Sequence changes in a minibinder against phage tail protein E

The target was phage tail protein E: MNEAKQLQEDLGVNTVVKLKYPVRLATGQMLDQVTVRRLCVGDLRAVSHLTNEAEQELALFARMTGMIPEDLDCLDLVDWKQLQETFRRFTESDQNK

The starting minibinder was: SEDERIVERISREAYEALREAGLDNPEARERVIADAEAPFLRHFPTGRAISILIQFVKDLDAQ

Folding the sequences together gives this model.
């Protein structure tokens, strides 16, 4: 009877990314994890006025994480890569098991 | 229609990525776009993949 607790519902709405290098937010709060939501077409449309790929990515990730761009700019590159990998999973079909 | 042209473009990119990875299946190309199966996005830097998705949305909105 393992606690296969079936934490099932959070996998589709909220994904938690643990930061390897905690970051101090503009509010002064220390953040050691980021709650990430899945994106929809409307999120892409909201950043479609930007033409620079780097600006598009930053703006989209701000929407994905609820973080302001200035705070995202302070993430360690290792943690930025974790966000990029999470984004890639959102664009893939659910075929891995 | 315009939707069909957008789907065709993405399917070609996905097909080319699958072919480069050694998984060439001509019949599968027609189905890759319909289910948001975009394995080709893993062959691009994340910013480029986002730009591709944004252009797809722009093309749909231009219908």
């Amino acid at each position: 009877m393992n606690e296969a607790k079936q934490l099932q519902e959070d996998l589709g709405v909220n994904t938690v990314v643990k930061l390897k290098y905690p970051v101090r937010l503009a509010t002064g709060q220390m953040l050691d994890q980021v709650t990430v939501r899945r994106l929809c077409v409307g999120d892409l449309r909201a950043v479609s006025h930007l033409t620079n790929e780097a600006e598009q990515e930053l703006a989209l990730f701000a929407r994905m994480t609820g973080m302001i761009p200035e705070d995202l700019d302070c993430l360690d590159l290792v943690d930025w890569k974790q966000l990029q990998e999470t984004f890639r999973r959102f664009t893939e079909s659910d075929q891995n098991k | 229609s315009e939707d069909e042209r957008i789907v065709e473009r993405i399917s070609r990119e996905a097909y080319e990525a699958l072919r480069e990875a050694g998984l060439d299946n001509p019949e599968a190309r027609e189905r890759v776009i319909a289910d948001a199966e975009a394995p080709f996005l893993r062959h691009f830097p994340t910013g480029r993949a986002i730009s591709i998705l944004i252009q797809f949305v722009k093309d749909l909105d231009a219908q």

All structures and mutation effects described here came from computational prediction, and none was measured.

The first candidate carried p.Ile54Arg in the binder's third helix, where Ile54 had no assignable contacts because the starting design lacked a reliable position on the target. It was predicted to bind more weakly. Its placement was also uncertain, leaving no structural explanation.

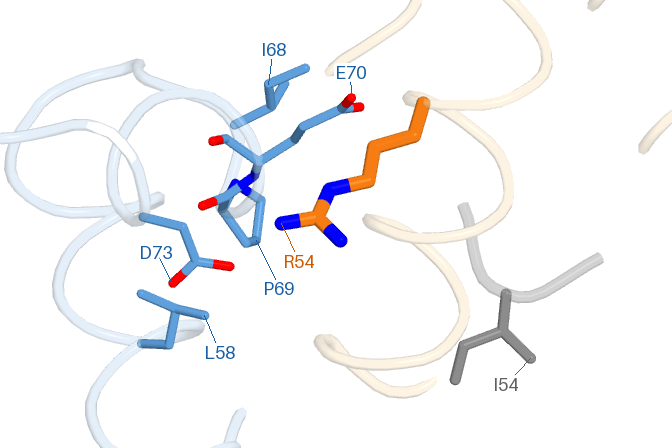
The site of p.Ile54Arg, with the old binder overlaid on the new pose, the old side chain gray, the new one orange, and target residues including Leu58, Ile68 and Glu70 blue. Each close-up shows one of several predicted models, with close polar atoms joined by dashes; the text goes by what most predictions agree on, which may be fewer bonds.

The next candidate combined p.Arg42Lys in the second helix with p.Ile54His, again with no known contacts for the old residues. It scored below the starting design and could not be placed reliably either.

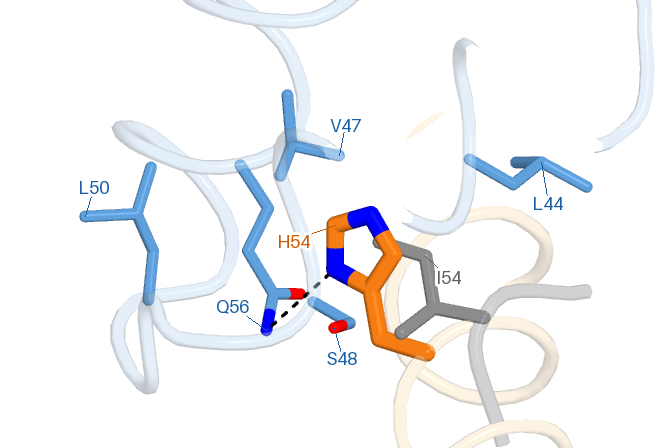
The site of p.Ile54His, with target Leu44, Val47, Ser48 and Gln56.

The mutation p.Glu30Asp shortened an acidic side chain in the second helix that had no defined partner. This candidate was predicted to bind far more tightly and became the parent sequence. Asp30 lay against target Val41 and formed a salt bridge with target Arg45. The shorter, less flexible side chain probably held its charge where it could anchor the helix.

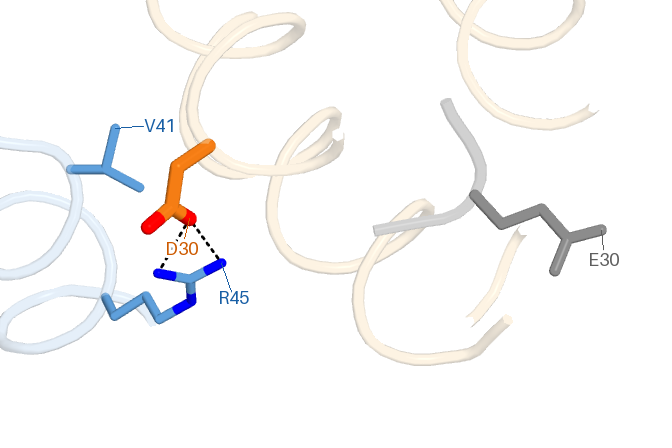
The site of p.Glu30Asp, with target Val41 and Arg45 and the old binder overlaid on the new pose.

Further along that helix, p.Glu37Thr replaced a glutamate that rested on target Thr91. The result was a much poorer predicted binder. Thr37 made no consistent contact, and the Asp30 salt bridge and binder Leu41's contact with target Phe87 disappeared, despite some new packing by the third helix. Threonine may have been too short, and its branching suits helices poorly.

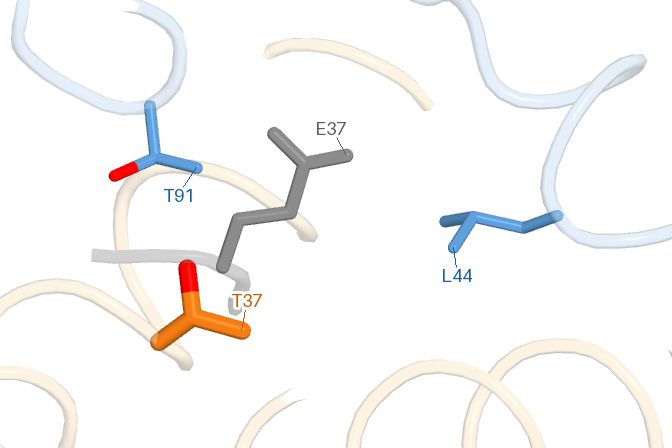
The site of p.Glu37Thr, with target Leu44 and Thr91.

In the loop before the third helix, p.Phe44Trp enlarged a residue whose contact was a backbone hydrogen bond to target Arg88. It was predicted to destabilize the complex greatly, and the binder lost its defined position. The larger ring may have disturbed the loop's shape.

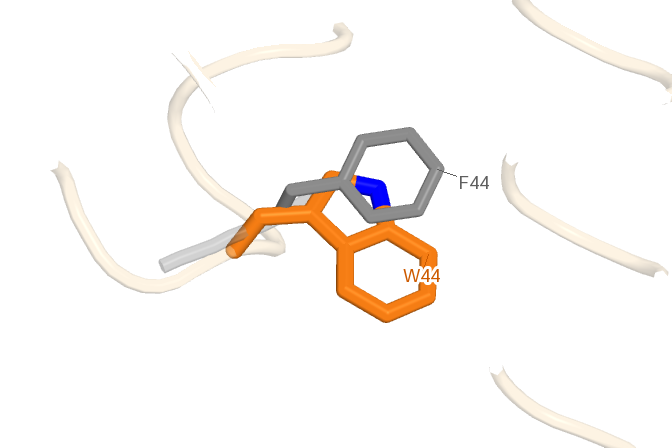
The site of p.Phe44Trp, with no target residue near enough to draw.

The mutation p.Thr46Tyr altered a third-helix threonine that touched target Gln84 and Phe87 and hydrogen-bonded to target Arg88. This candidate scored far below the parent sequence. No dependable arrangement emerged, possibly because tyrosine was too bulky for the site.

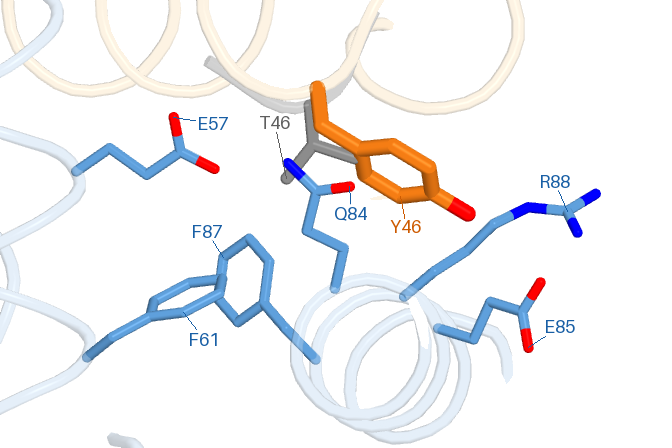
The site of p.Thr46Tyr, with target Gln84, Glu85, Phe87 and Arg88.

At the same threonine, p.Thr46Val exchanged the hydroxyl for a methyl group. Predicted binding was essentially unchanged, and the parent sequence kept Thr46. Valine still touched target Gln84 and Phe87 but lacked the hydrogen bond, suggesting that compact shape mattered more than polarity.

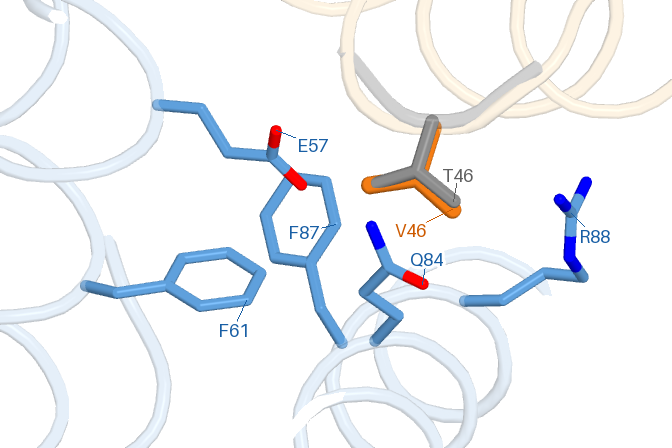
The site of p.Thr46Val, with target Gln84, Phe87 and Arg88.

Back in the second helix, p.Arg42Trp replaced an arginine that only grazed target Arg88. The candidate was predicted to bind much more weakly and had no settled position. So faint an original contact did not explain the loss.

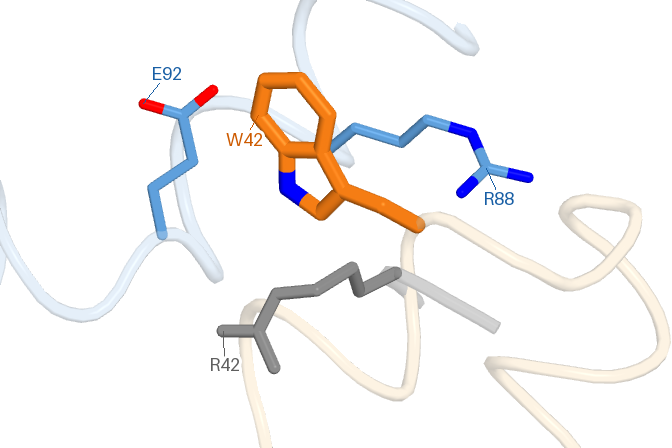
The site of p.Arg42Trp, with target Arg88 and Glu92.

Another candidate paired p.Ala17Arg, at a first-helix position without lasting target contact, with p.Gly47Ala, at a third-helix glycine that brushed target Glu53 and Glu57. It was a better predicted binder, and both mutations entered the parent sequence. Ala47 sat against both glutamates and Arg17 found no regular partner, while binder Ile54 lost contact with target Val47. Alanine's added methyl and preference for helices offered a plausible reason, though neither mutation was tested alone.

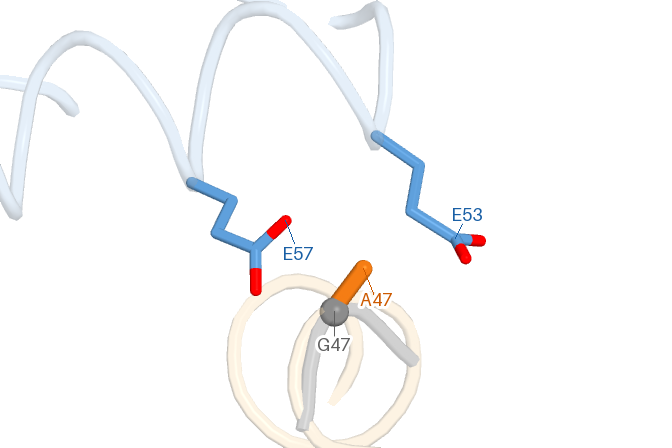
The site of p.Gly47Ala, with target Glu53 and Glu57.

Next, p.Arg17Gln removed the charge of that noncontacting arginine. The candidate scored about level with the parent sequence, which retained Arg17. Gln17 also stayed off the interface, so a positive charge here appeared unnecessary.

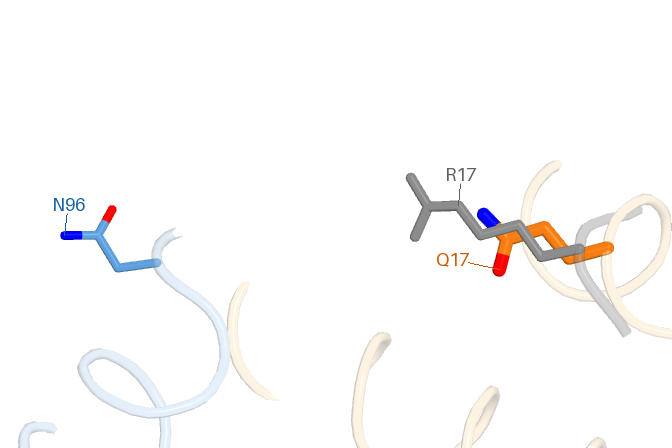
The site of p.Arg17Gln, with target Asn96.

The pair p.Asp30Glu and p.Glu37Met changed the aspartate that engaged target Val41 and Arg45 and the glutamate beside target Thr91. Together they were predicted to destabilize the complex. Neither new residue held a contact. Binder Ile33 left target Val41, and binder Leu41 lost its packing against target Phe87 and Arg88, although contacts formed elsewhere. The second helix seemed to have shifted, which either mutation could have caused.

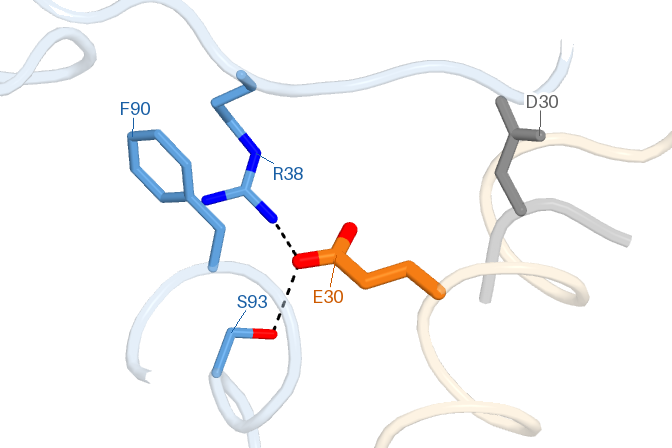
The site of p.Asp30Glu, with target Arg38, Phe90 and Ser93 and the old binder overlaid on the new pose.

The mutation p.Arg29Asn replaced a second-helix arginine in marginal contact with target Arg45. It gave a far poorer predicted binder. Asn29 had no persistent partner, while binder Val57 gained contact with that same target arginine. These small changes did not account for the outcome, though asparagine's low helix propensity may have contributed.

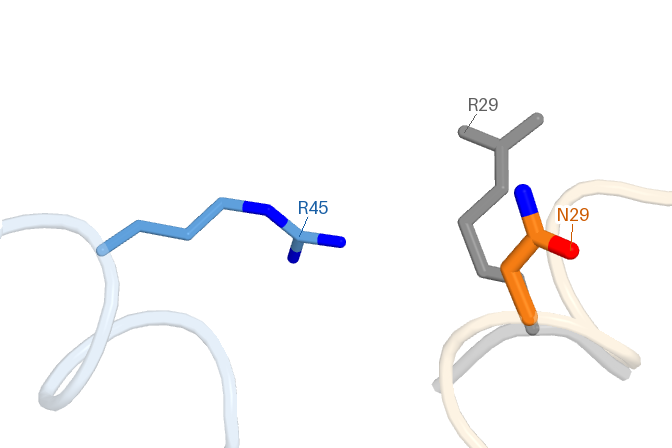
The site of p.Arg29Asn, with target Arg45.

A further candidate joined p.Glu37Asn, beside target Thr91, with p.Thr46Tyr, where threonine met target Gln84, Phe87 and Arg88. It scored far below the parent sequence. Asn37 still reached Thr91, and Tyr46 hydrogen-bonded to target Glu85 and Arg88 but no longer touched Phe87. Binder Leu41 and Phe44 both lost their backbone hydrogen bonds to Arg88. Tyrosine may have displaced that arginine, consistent with its poor showing alone, although Asn37 could have shared responsibility.

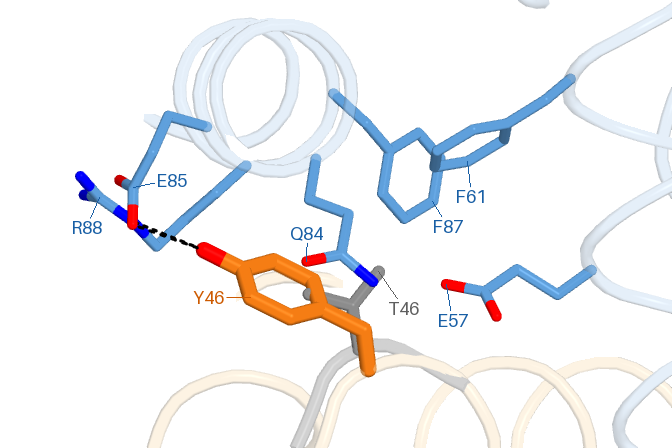
The site of p.Thr46Tyr in the double mutant, with target Gln84, Glu85, Phe87 and Arg88.

The mutations p.Phe44Tyr and p.Ala47Lys changed the loop residue bonded to target Arg88 and the alanine against target Glu53 and Glu57. Much weaker binding was predicted, with no trustworthy placement. Lysine might have lacked room despite its complementary charge, or tyrosine might have upset the loop; the two effects could not be separated.

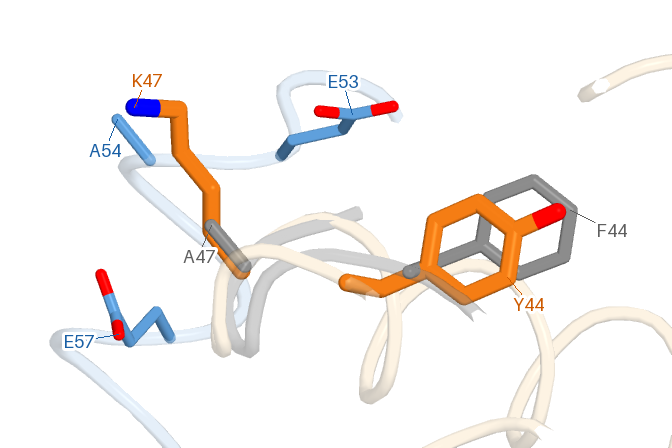
The sites of p.Ala47Lys and p.Phe44Tyr, with target Glu53, Ala54 and Glu57.

In the third helix, p.Ile50Val and p.Ile54Val trimmed two isoleucines, the first touching target Glu57, Leu60 and Phe87 and the second target Ser48 and Gln56. The candidate was a poorer predicted binder. Val50 traded Glu57 for Gln56 and Val54 kept its partners. Binder Ser51 lost a hydrogen bond to Gln56, while binder Thr46 and Val57 gained contacts. One or both valines probably filled the interface less completely.

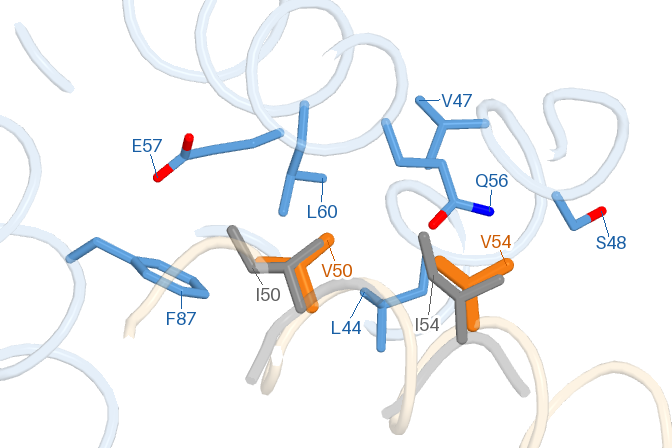
The sites of p.Ile50Val and p.Ile54Val, with target Ser48, Gln56, Glu57, Leu60 and Phe87.

In the same helix, p.Arg48Val removed an arginine that engaged target Glu53 through packing, a salt bridge and a backbone hydrogen bond. Predicted binding hardly moved, and Arg48 stayed in the parent sequence. Val48 only skimmed Glu53, binder Ala47 lost its contact there, and binder Ser51 lost its bond to target Gln56. The salt bridge was apparently dispensable, perhaps because water competed for both charges.

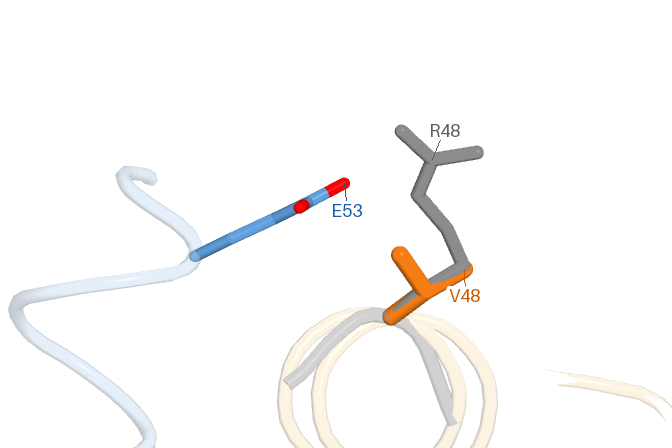
The site of p.Arg48Val, with target Glu53.

The mutation p.Val57Met lengthened a third-helix side chain that lay against target Leu44. It was predicted to stabilize the complex and was kept. Met57 touched both Leu44 and target Arg45, and binder Lys58 gained a hydrogen bond to the backbone of target Ser48. Methionine's flexible reach likely let it cover more of this surface, including the arginine's nonpolar stem.

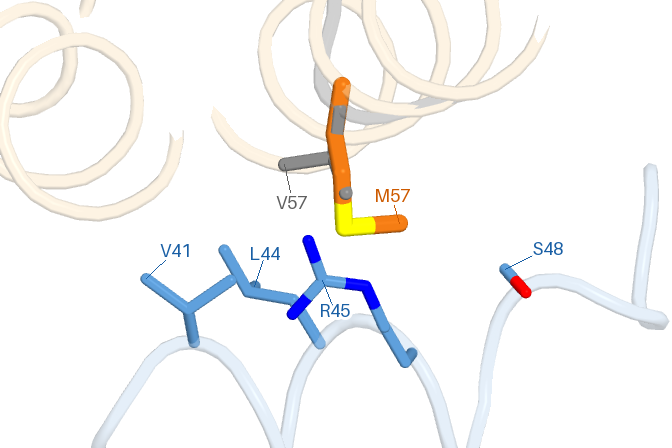
The site of p.Val57Met, with target Val41, Leu44, Arg45 and Ser48.

The best design overall carried p.Ala17Arg, p.Glu30Asp, p.Gly47Ala and p.Val57Met. It had a confidently modelled interface and scored far above the start. Its sequence was: SEDERIVERISREAYERLREAGLDNPEARDRVIADAEAPFLRHFPTARAISILIQFMKDLDAQ

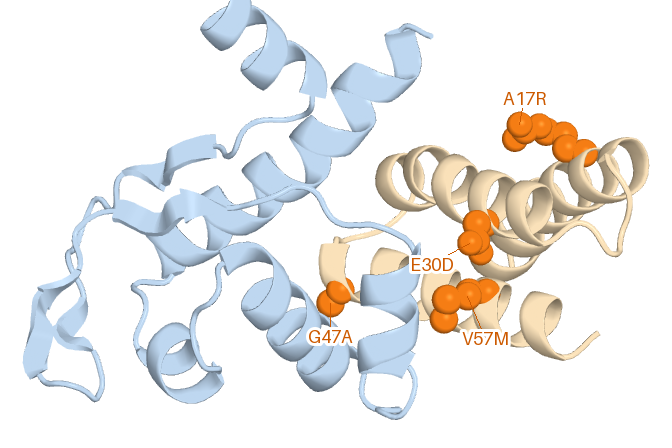
The whole final complex, with the target pale blue, the binder pale orange and side chains that differ from the start as orange spheres.

The predictions favored a binder that met the target's helices with its own second and third helices and the loop between them. Around target Val41, Leu44 and Arg45, they preferred a short acid at binder position 30 and a long, flexible hydrophobic residue at 57, accompanied by binder Ile33, Leu53 and Asp61. Isoleucines at binder positions 50 and 54, spanning target Leu60, Phe87, Ser48 and Gln56, did better than a pair of valines. Alanine at binder position 47 appeared to suit target Glu53 and Glu57, though it was never isolated. Around target Phe87, Arg88 and Thr91, the favored arrangement had a compact threonine or valine at binder position 46, glutamate at 37, and backbone hydrogen bonds from binder Leu41 and Phe44 to Arg88.

Binder positions 17 and 48 each tolerated an uncharged replacement. The predictions disfavored tryptophan at 42 or 44, tyrosine at 46, threonine at 37 and asparagine at 29, so even side chains with little direct target contact could not be assumed free to change.